Researcher: The target is the bacterial ribonuclease VapC: MTAHPTQTGLLDTSTLIQLTRLDAATLPSHPSICTITLAELSVGPLVAGDEPTRAARQAHLQQAEADFDPIPFDAAAARAFGHMAASLRGSGRKPAARAYDALIAAVALAHDLPLYTANPKDFTGIDRLQVRPVLPADSQR

The starting nanobody, numbered sequentially along its chain, is: QLQLVESGGGLVQAGGSMRLSCAASRNFAFGMVGWHRQAPGKQRELVAKIFVNRPEYADSVKGRFTISRDNTKNTVYLQMNSLKVEDTAVYYCAAEKPYSPELYWGQGTQVTVSS

Structure prediction before any mutation:
């Protein structure tokens, strides 16, 4: 076992959805996802309006489940969420725009991980959260 | 379950080139795959790893080795150029699911660099 300062970063759902279209240099060197992202992805196949969309969303969900060991939303994440929510309320700030974003941020805080996202504006005002933007790739070959 | 099979090892003269292949039993497009090596009497060490299309290399091989991925074939490659005798080792392909401490290993392939 080798412990070193290699950054593990938590990918939000927006980053995972776009993963193969992103500039690799903006990704973390050791990526993770959390179970909140799996919850978010699980909705997609069930609400798809046509079979090709359902199949594509199902395949994406299955790939994510197969390739990651997601960080659970556990008691530590729940306590981090409570602290974050109270702090935002006390400062007059609103929580993240979507419920899933707030829960993912709580996992990042509980694990002291930078959060990698295509939508950094959705995470403004959350104390101690390190937000790293991901960027689209320039071109395809 | 995910299984990895290495191929491409063998004997090569110093200064030569060799390409190793790691075939995965299923699509592993979002996973991390790396090459590790173990020389006689030494600990296994990371040589290169790739996440999606983001490679990383050990300093000892940077500029000489290239890791790449072909998801249509579920295969990760290690192109080894300018080989040195000290590159002689058993090379292992390993897959890693982030967060988990466990690695999934192939059987290994011998690379021998002769002077």
């Amino acid at each position: 076992m080798t412990a070193h300062p290699t950054q593990t970063g938590l990918l939000d759902t927006s980053t995972l959805i776009q993963l193969t279209r992103l500039d690799a240099a903006t990704l973390p060197s050791h990526p993770s996802i959390c179970t909140i992202t799996l919850a978010e992805l699980s909705v997609g196949p069930l609400v798809a309006g046509d079979e090709p969309t359902r199949a594509a969303r199902q395949a994406h969900l299955q790939q994510a489940e197969a390739d990651f060991d997601p960080i659970p939303f556990d008691a530590a994440a729940a306590r981090a969420f409570g602290h974050m929510a109270a702090s935002l309320r006390g400062s007059g700030r609103k929580p993240a725009a979507r419920a899933y974003d707030a829960l993912i941020a709580a996992v990042a805080l509980a694990h002291d991980l930078p959060l990698y996202t295509a939508n950094p504006k959705d995470f403004t005002g959350i104390d101690r959260l390190q937000v790293r933007p991901v960027l689209p790739a320039d071109s395809q070959r | 379950q995910l299984q990895l099979v290495e191929s491409g090892g063998g004997l090569v003269q110093a200064g030569g080139s060799m390409r190793l292949s790691c075939a995965a039993s299923r699509n592993f497009a979002f996973g991390m795959v790396g090459w590790h090596r173990q020389a006689p009497g030494k600990q296994r060490e990371l040589v290169a790893k790739i996440f999606v299309n983001r490679p990383e290399y050990a300093d000892s091989v940077k500029g000489r080795f290239t890791i790449s991925r072909d998801n249509t074939k579920n295969t990760v490659y290690l192109q080894m150029n300018s080989l040195k005798v000290e590159d002689t080792a058993v090379y292992y392909c390993a897959a890693e699911k982030p967060y988990s401490p466990e690695l999934y290993w192939g059987q290994g392939t011998q690379v021998t660099v002769s002077s």

Modeller: All structures and binding effects here are computed predictions, not measurements.

Researcher: The first trial is Arg54Lys + Glu96Arg + Pro98Gly in the nanobody. The old residues contact the target's Ser29, His30 and Pro31, respectively. What happens?

Modeller: Computed binding goes up, and all three carry forward. Lys54 hydrogen-bonds to the target backbone at Ala24 and Leu27, while Arg96 only grazes His30. Gly98 forms backbone hydrogen bonds with target Asp67 and Asp69, perhaps because glycine offers the flexibility and amide hydrogen that proline lacks.

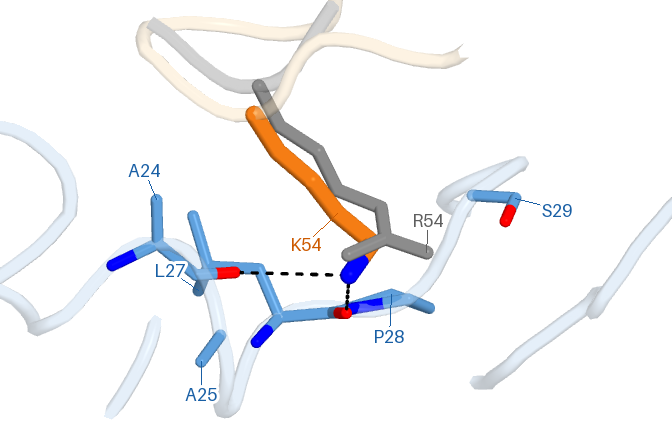
Arg54Lys beside target Ala24, Leu27 and Ser29, with the old side chain gray, the new one orange and target residues blue. Only one of the repeated predictions is pictured each time, with dashes for its possible hydrogen bonds; only those that persist from model to model count as bonds in the text.

Researcher: What about Phe30Trp + Val52Met + Ser100His? Phe30 nestles among target residues including Leu16, Leu19 and Phe68, Val52 touches Leu19, and Ser100 touches Asp69.

Modeller: A large predicted loss, with no reliable binding pose. Two bigger side chains may crowd the surface around target Leu19.

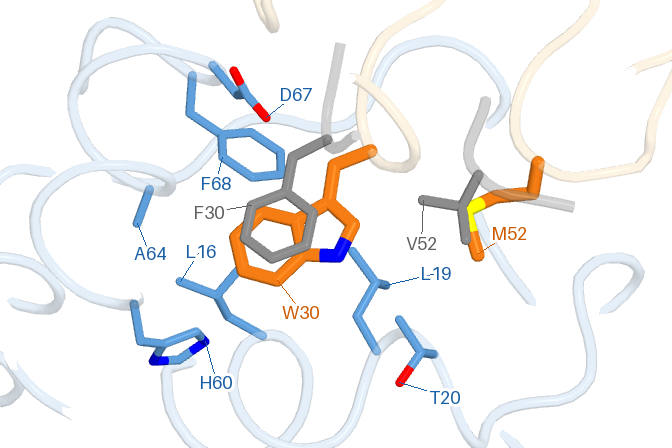
Phe30Trp + Val52Met near target Leu16, Leu19 and Phe68.

Researcher: And Arg26Asn + Phe30His + Arg96Tyr? On the target, Arg26 forms a salt bridge with Asp67, Phe30 covers that hydrophobic patch, and Arg96 grazes His30.

Modeller: Computed binding is about unchanged, so the best design so far stays. The binder's His30 leaves the patch for target Thr20 but keeps its backbone bond to Asp67. Tyr96 rests against target His30 and Pro31, possibly offsetting the lost packing and salt bridge.

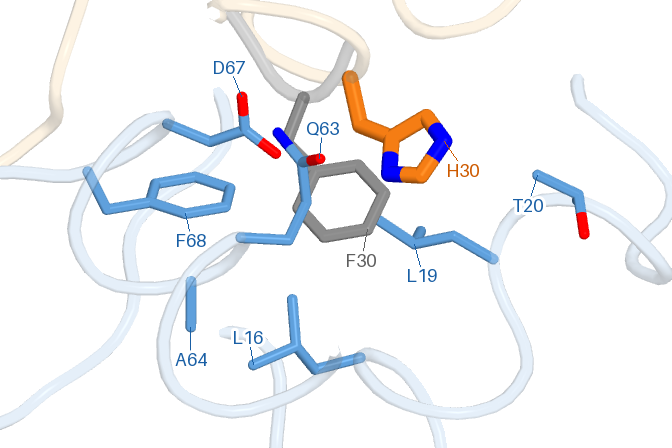
Phe30His among target Leu19, Thr20 and Asp67.

Researcher: How does Asn27Phe + Val52Leu + Glu56Asp fare? Asn27 touches target Gln63, Val52 touches Leu19, and Glu56 hydrogen-bonds to Ser29.

Modeller: It is predicted to bind far more weakly, and its placement is uncertain. Leucine may fit poorly where valine sits, or the shorter aspartate may not reach target Ser29.

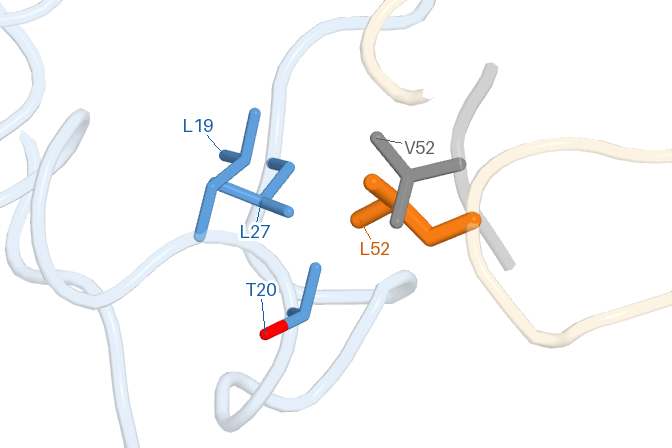
Val52Leu beside target Leu19, Thr20 and Leu27.

Researcher: Next is Asn27Asp + Met32Gly + Lys49Ser. Asn27 meets target Gln63, Met32 lies against His30 and Pro31, and Lys49 hydrogen-bonds to that histidine.

Modeller: Computed binding goes down sharply, leaving no dependable pose. Glycine at 32 could both remove packing and loosen CDR1, the first binding loop.

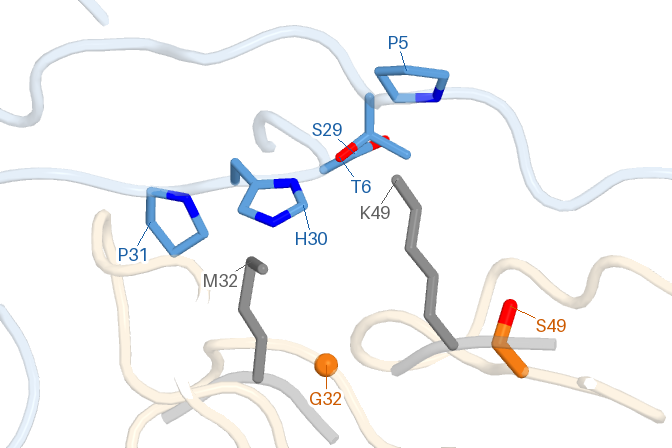
Met32Gly + Lys49Ser near target Ser29, His30 and Pro31.

Researcher: What of Lys49Thr + Asn53Met + Arg96Ser? Lys49 bonds to target His30, which Arg96 grazes. Asn53 bonds to the target's Leu22 backbone and touches Ala24.

Modeller: This is predicted to bind more tightly and becomes the best design so far. The new residues make little contact, and binder Gly98 and Tyr99 lose their backbone bonds to the target. Elsewhere, binder Arg26, Phe51 and Val52 gain packing against target Ala66, Leu11 and Leu27, respectively. The loops may settle better, but the contacts don't clearly explain the gain.

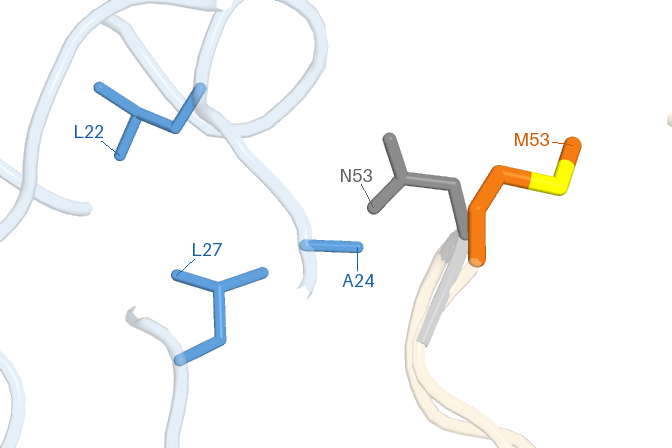
Asn53Met beside target Leu22, Ala24 and Leu27.

Researcher: Then Val52Ala + Lys54Arg + Ser96Asp + Gly98Tyr? Val52 touches target Leu19 and Leu27, and Lys54 bonds to Gln7, Ala25 and Leu27. Ser96 and Gly98 skim target Asp67 and Pro31.

Modeller: The predicted loss is large, and no clear pose emerges. Alanine offers less hydrophobic surface, and Asp96 might be repelled by target Asp67.

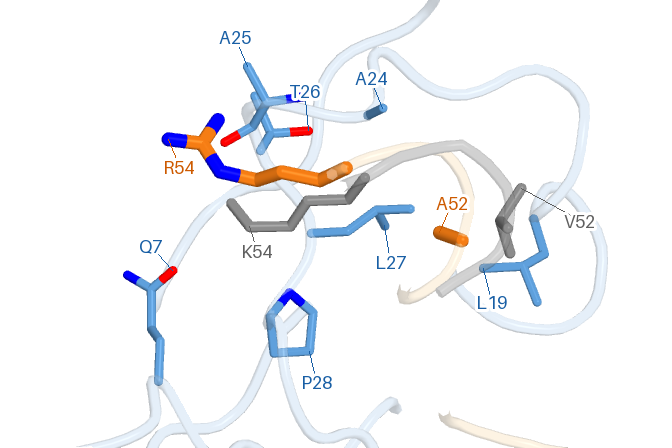
Lys54Arg + Val52Ala laid onto the earlier design's pose, near target Gln7, Leu19 and Leu27.

Researcher: Consider Phe28Ser + Glu56Met + Lys97His. Phe28 rests on target Asp67, Glu56 bonds to Ser29, and Lys97 runs along Ala66 to Asp69.

Modeller: Computed binding goes far down, with no trustworthy contacts to inspect. Histidine is shorter than lysine and mostly neutral, so it may suit that acidic stretch less, though the other substitutions could matter as much.

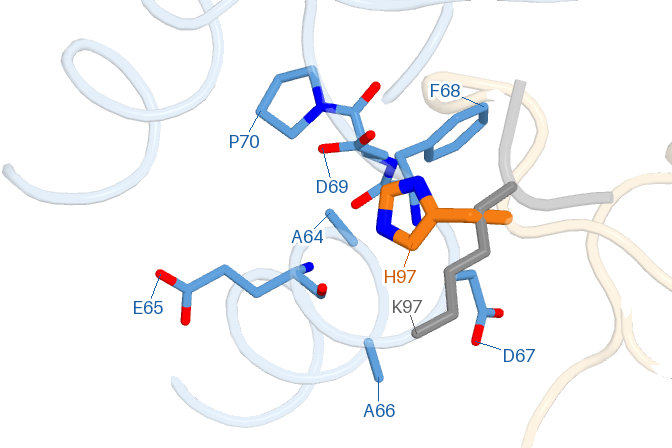
Lys97His overlaid on the earlier design's pose, beside target Asp67, Phe68 and Asp69.

Researcher: And Phe28Leu + Phe30Tyr + Glu56Arg + Tyr99Leu? In order, the old residues contact the target's Asp67, its hydrophobic patch, Ser29, and Pro70 to Pro72 plus His111.

Modeller: That variant is predicted to bind much more weakly and cannot be placed reliably. One possible cost is burying tyrosine's hydroxyl among the target's leucines.

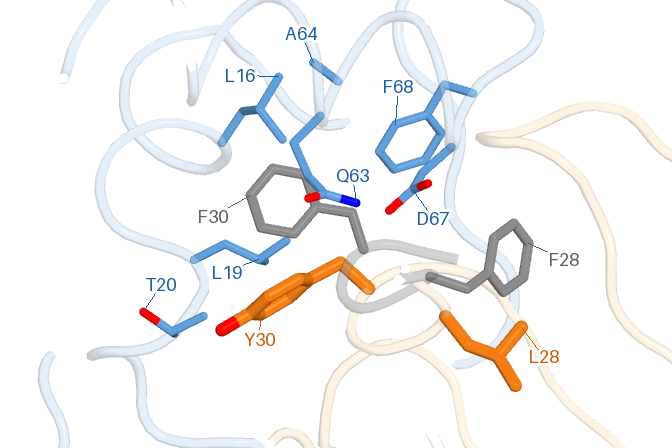
Phe30Tyr + Phe28Leu on the earlier design's pose, near target Leu16, Leu19 and Asp67.

Researcher: What follows from Ala29Pro + Gly31Trp + Phe51Trp + Tyr99Trp? Ala29's backbone bonds to target Asp67, which Gly31 brushes. Phe51 lies among target Leu11, Leu19, Leu27, Pro28 and Pro31, and Tyr99 by Ile71.

Modeller: A large predicted loss, without a settled pose. Proline cannot donate a backbone hydrogen bond, and three tryptophans may be too bulky.

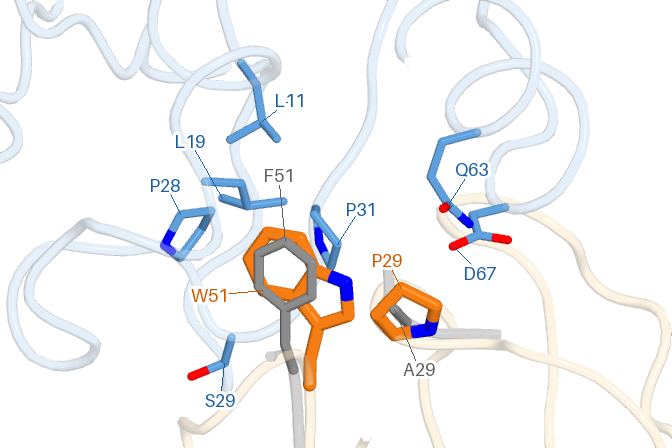
Phe51Trp + Ala29Pro with target Leu19, Pro31 and Asp67.

Researcher: How about Val52Ile + Lys54Met + Tyr99Leu? Val52 meets target Leu19 and Leu27, Lys54 bonds to the backbone at Ala25 and Leu27, and Tyr99 lies along Pro70 to Pro72.

Modeller: Computed binding goes down steeply, and the arrangement is unresolved. Methionine lacks lysine's hydrogen-bonding amino group, which plausibly contributes.

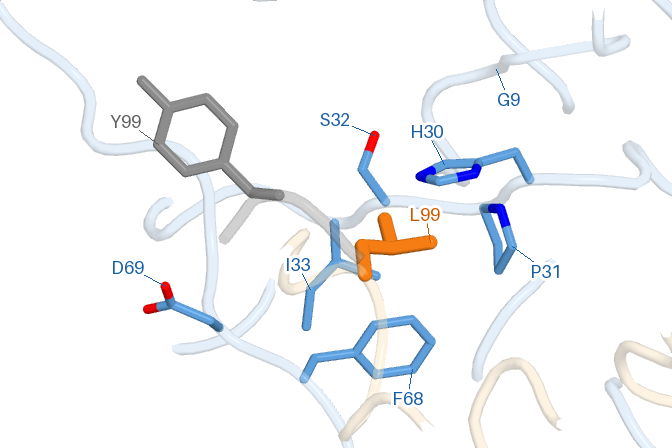
Tyr99Leu laid onto the earlier design's pose, near target Pro31, Ser32 and Asp69.

Researcher: Next, Ala29Val + Glu56Asp + Gly98Gln. Ala29 bonds to target Asp67 and Glu56 to Ser29, while Gly98 just reaches Pro31.

Modeller: Much weaker binding is predicted. Val29 keeps its backbone bond, and Gln98 gains packing and backbone bonds, but Asp56 loses the hydrogen bond to target Ser29. Binder Phe28 and Phe51 also lose contact with target Asp67 and Leu11. Those losses may outweigh the additions.

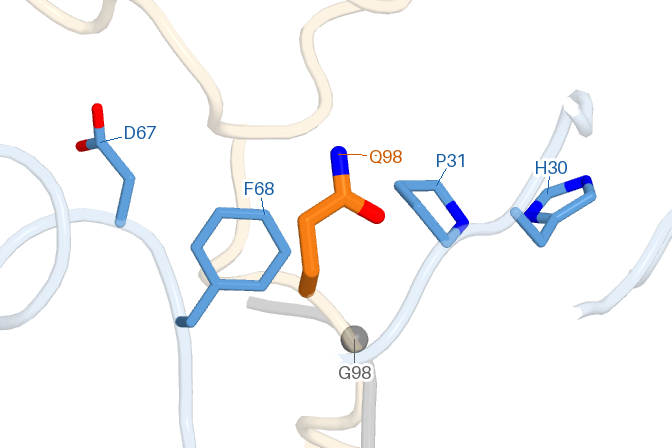
Gly98Gln beside target Pro31, Asp67 and Phe68.

Researcher: And Phe51Asn + Tyr57Asn + Ser96Thr? Phe51 sits among the target's leucines and prolines, Tyr57 has no lasting contact, and Ser96 skims target Asp67.

Modeller: The result is a large predicted loss with no reliable pose. A small polar asparagine probably cannot replace the ring on that nonpolar surface.

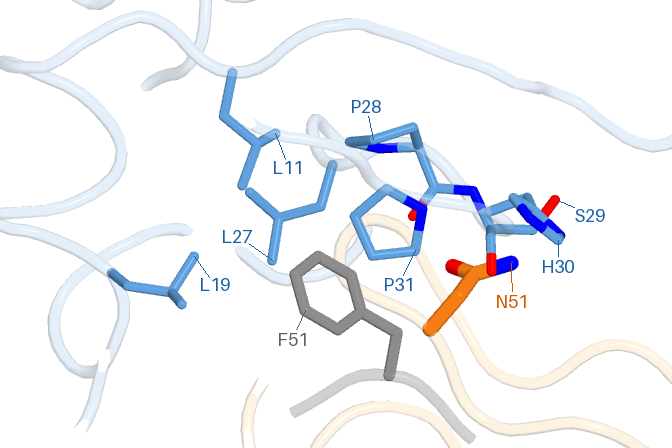
Phe51Asn overlaid on the earlier design's pose, among target Leu11, Leu19, Leu27 and Pro31.

Researcher: What about Phe30Asp + Lys54Arg + Ser96Glu? Phe30 covers the target's hydrophobic patch, Lys54 follows its Ala24 to Ser29 stretch, and Ser96 lies by Asp67.

Modeller: Computed binding goes down heavily, and the pose is uncertain. A charge in the patch is likely costly, as is another acid near target Asp67.

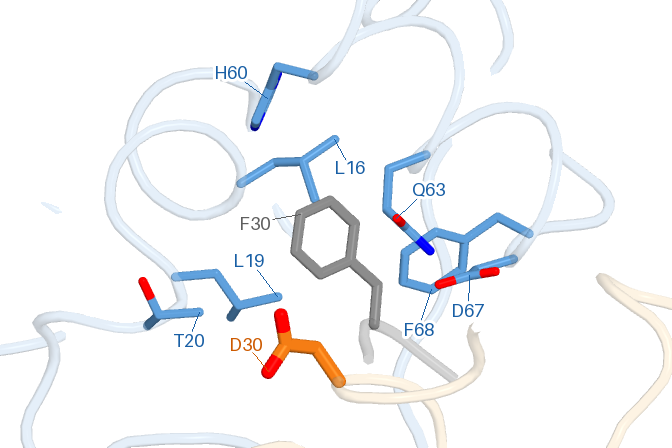
Phe30Asp on the earlier design's pose, with target Leu16, Leu19 and Phe68.

Researcher: Take Met32Ile + Met53His + Ser96Arg + Tyr99Gly. Met32 touches target His30, Met53 and Ser96 graze Ala24 and Asp67, and Tyr99 contacts Pro70 to Pro72 and His111.

Modeller: A predicted gain, making this the best design so far. Ile32 rests on target Pro31. His53 touches target Thr20 and Ala24 and bonds to the Leu22 backbone. Arg96 hydrogen-bonds to target His30, and Gly99 pairs backbone to backbone with Pro31. Binder Phe51 loses some packing, but Gly98 regains its backbone bonds, so dropping the tyrosine may let CDR3 lie closer. No single substitution can take the credit.

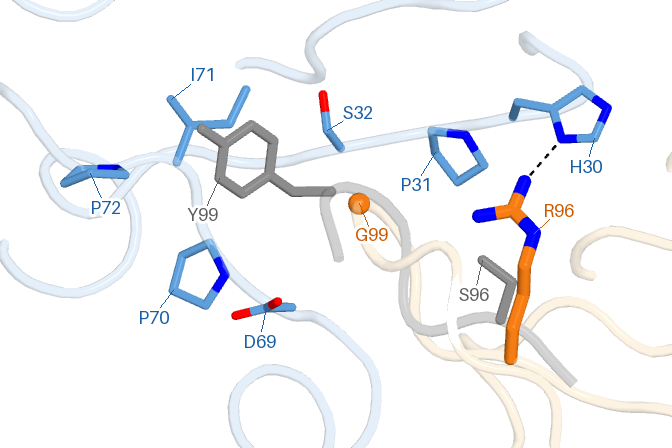
Tyr99Gly + Ser96Arg near target His30, Pro31 and Ile71.

Researcher: And His53Asn + Lys54Arg + Gly98Val? All three old residues bond to the target backbone: His53 at Leu22, Lys54 at Ala24 and Leu27, and Gly98 at Asp67 and Asp69.

Modeller: It is predicted to bind more weakly. The bonds to target Leu22 and Ala24 disappear, although Arg54 gains one to Gln7. Val98 keeps its backbone bonds and touches target Pro31 and Phe68, perhaps displacing binder Ile32 and Gly99, which lose their Pro31 contacts.

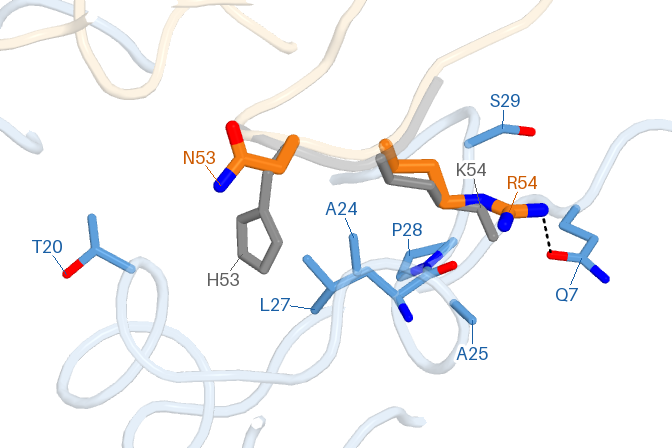
Lys54Arg + His53Asn beside target Gln7, Thr20, Ala24 and Leu27.

Researcher: Which design is best overall?

Modeller: The one carrying Met32Ile + Lys49Thr + Asn53His + Arg54Lys + Glu96Arg + Pro98Gly + Tyr99Gly, predicted to bind far more tightly than the start: QLQLVESGGGLVQAGGSMRLSCAASRNFAFGIVGWHRQAPGKQRELVATIFVHKPEYADSVKGRFTISRDNTKNTVYLQMNSLKVEDTAVYYCAARKGGSPELYWGQGTQVTVSS

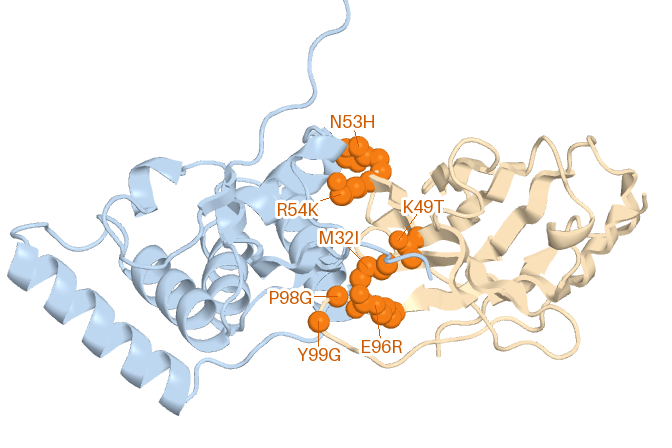
The whole final complex, with the target pale blue, the binder pale orange and side chains that differ from the start as orange spheres.

Researcher: So what does VapC want from a binder?

Modeller: The substitutions come in groups, so each preference is an inference. The predictions favor hydrophobic side chains of the right size around target Leu19: the binder's Phe30, Phe51 and Val52, though histidine at 30 is tolerated in one combination. Along target Leu22 to His30, they favor hydrogen-bonding side chains, supplied by His53, Lys54, Glu56 and Arg96. Near target Asp67 they favor positive charge, as in Arg26 and Lys97, and the best combination has glycines at binder 98 and 99 pairing with the target backbone.

They disfavor combinations that enlarge the rings at binder 30 or 51, put small polar residues there, resize Val52, replace Lys54 or Glu56, or place an acid at 96.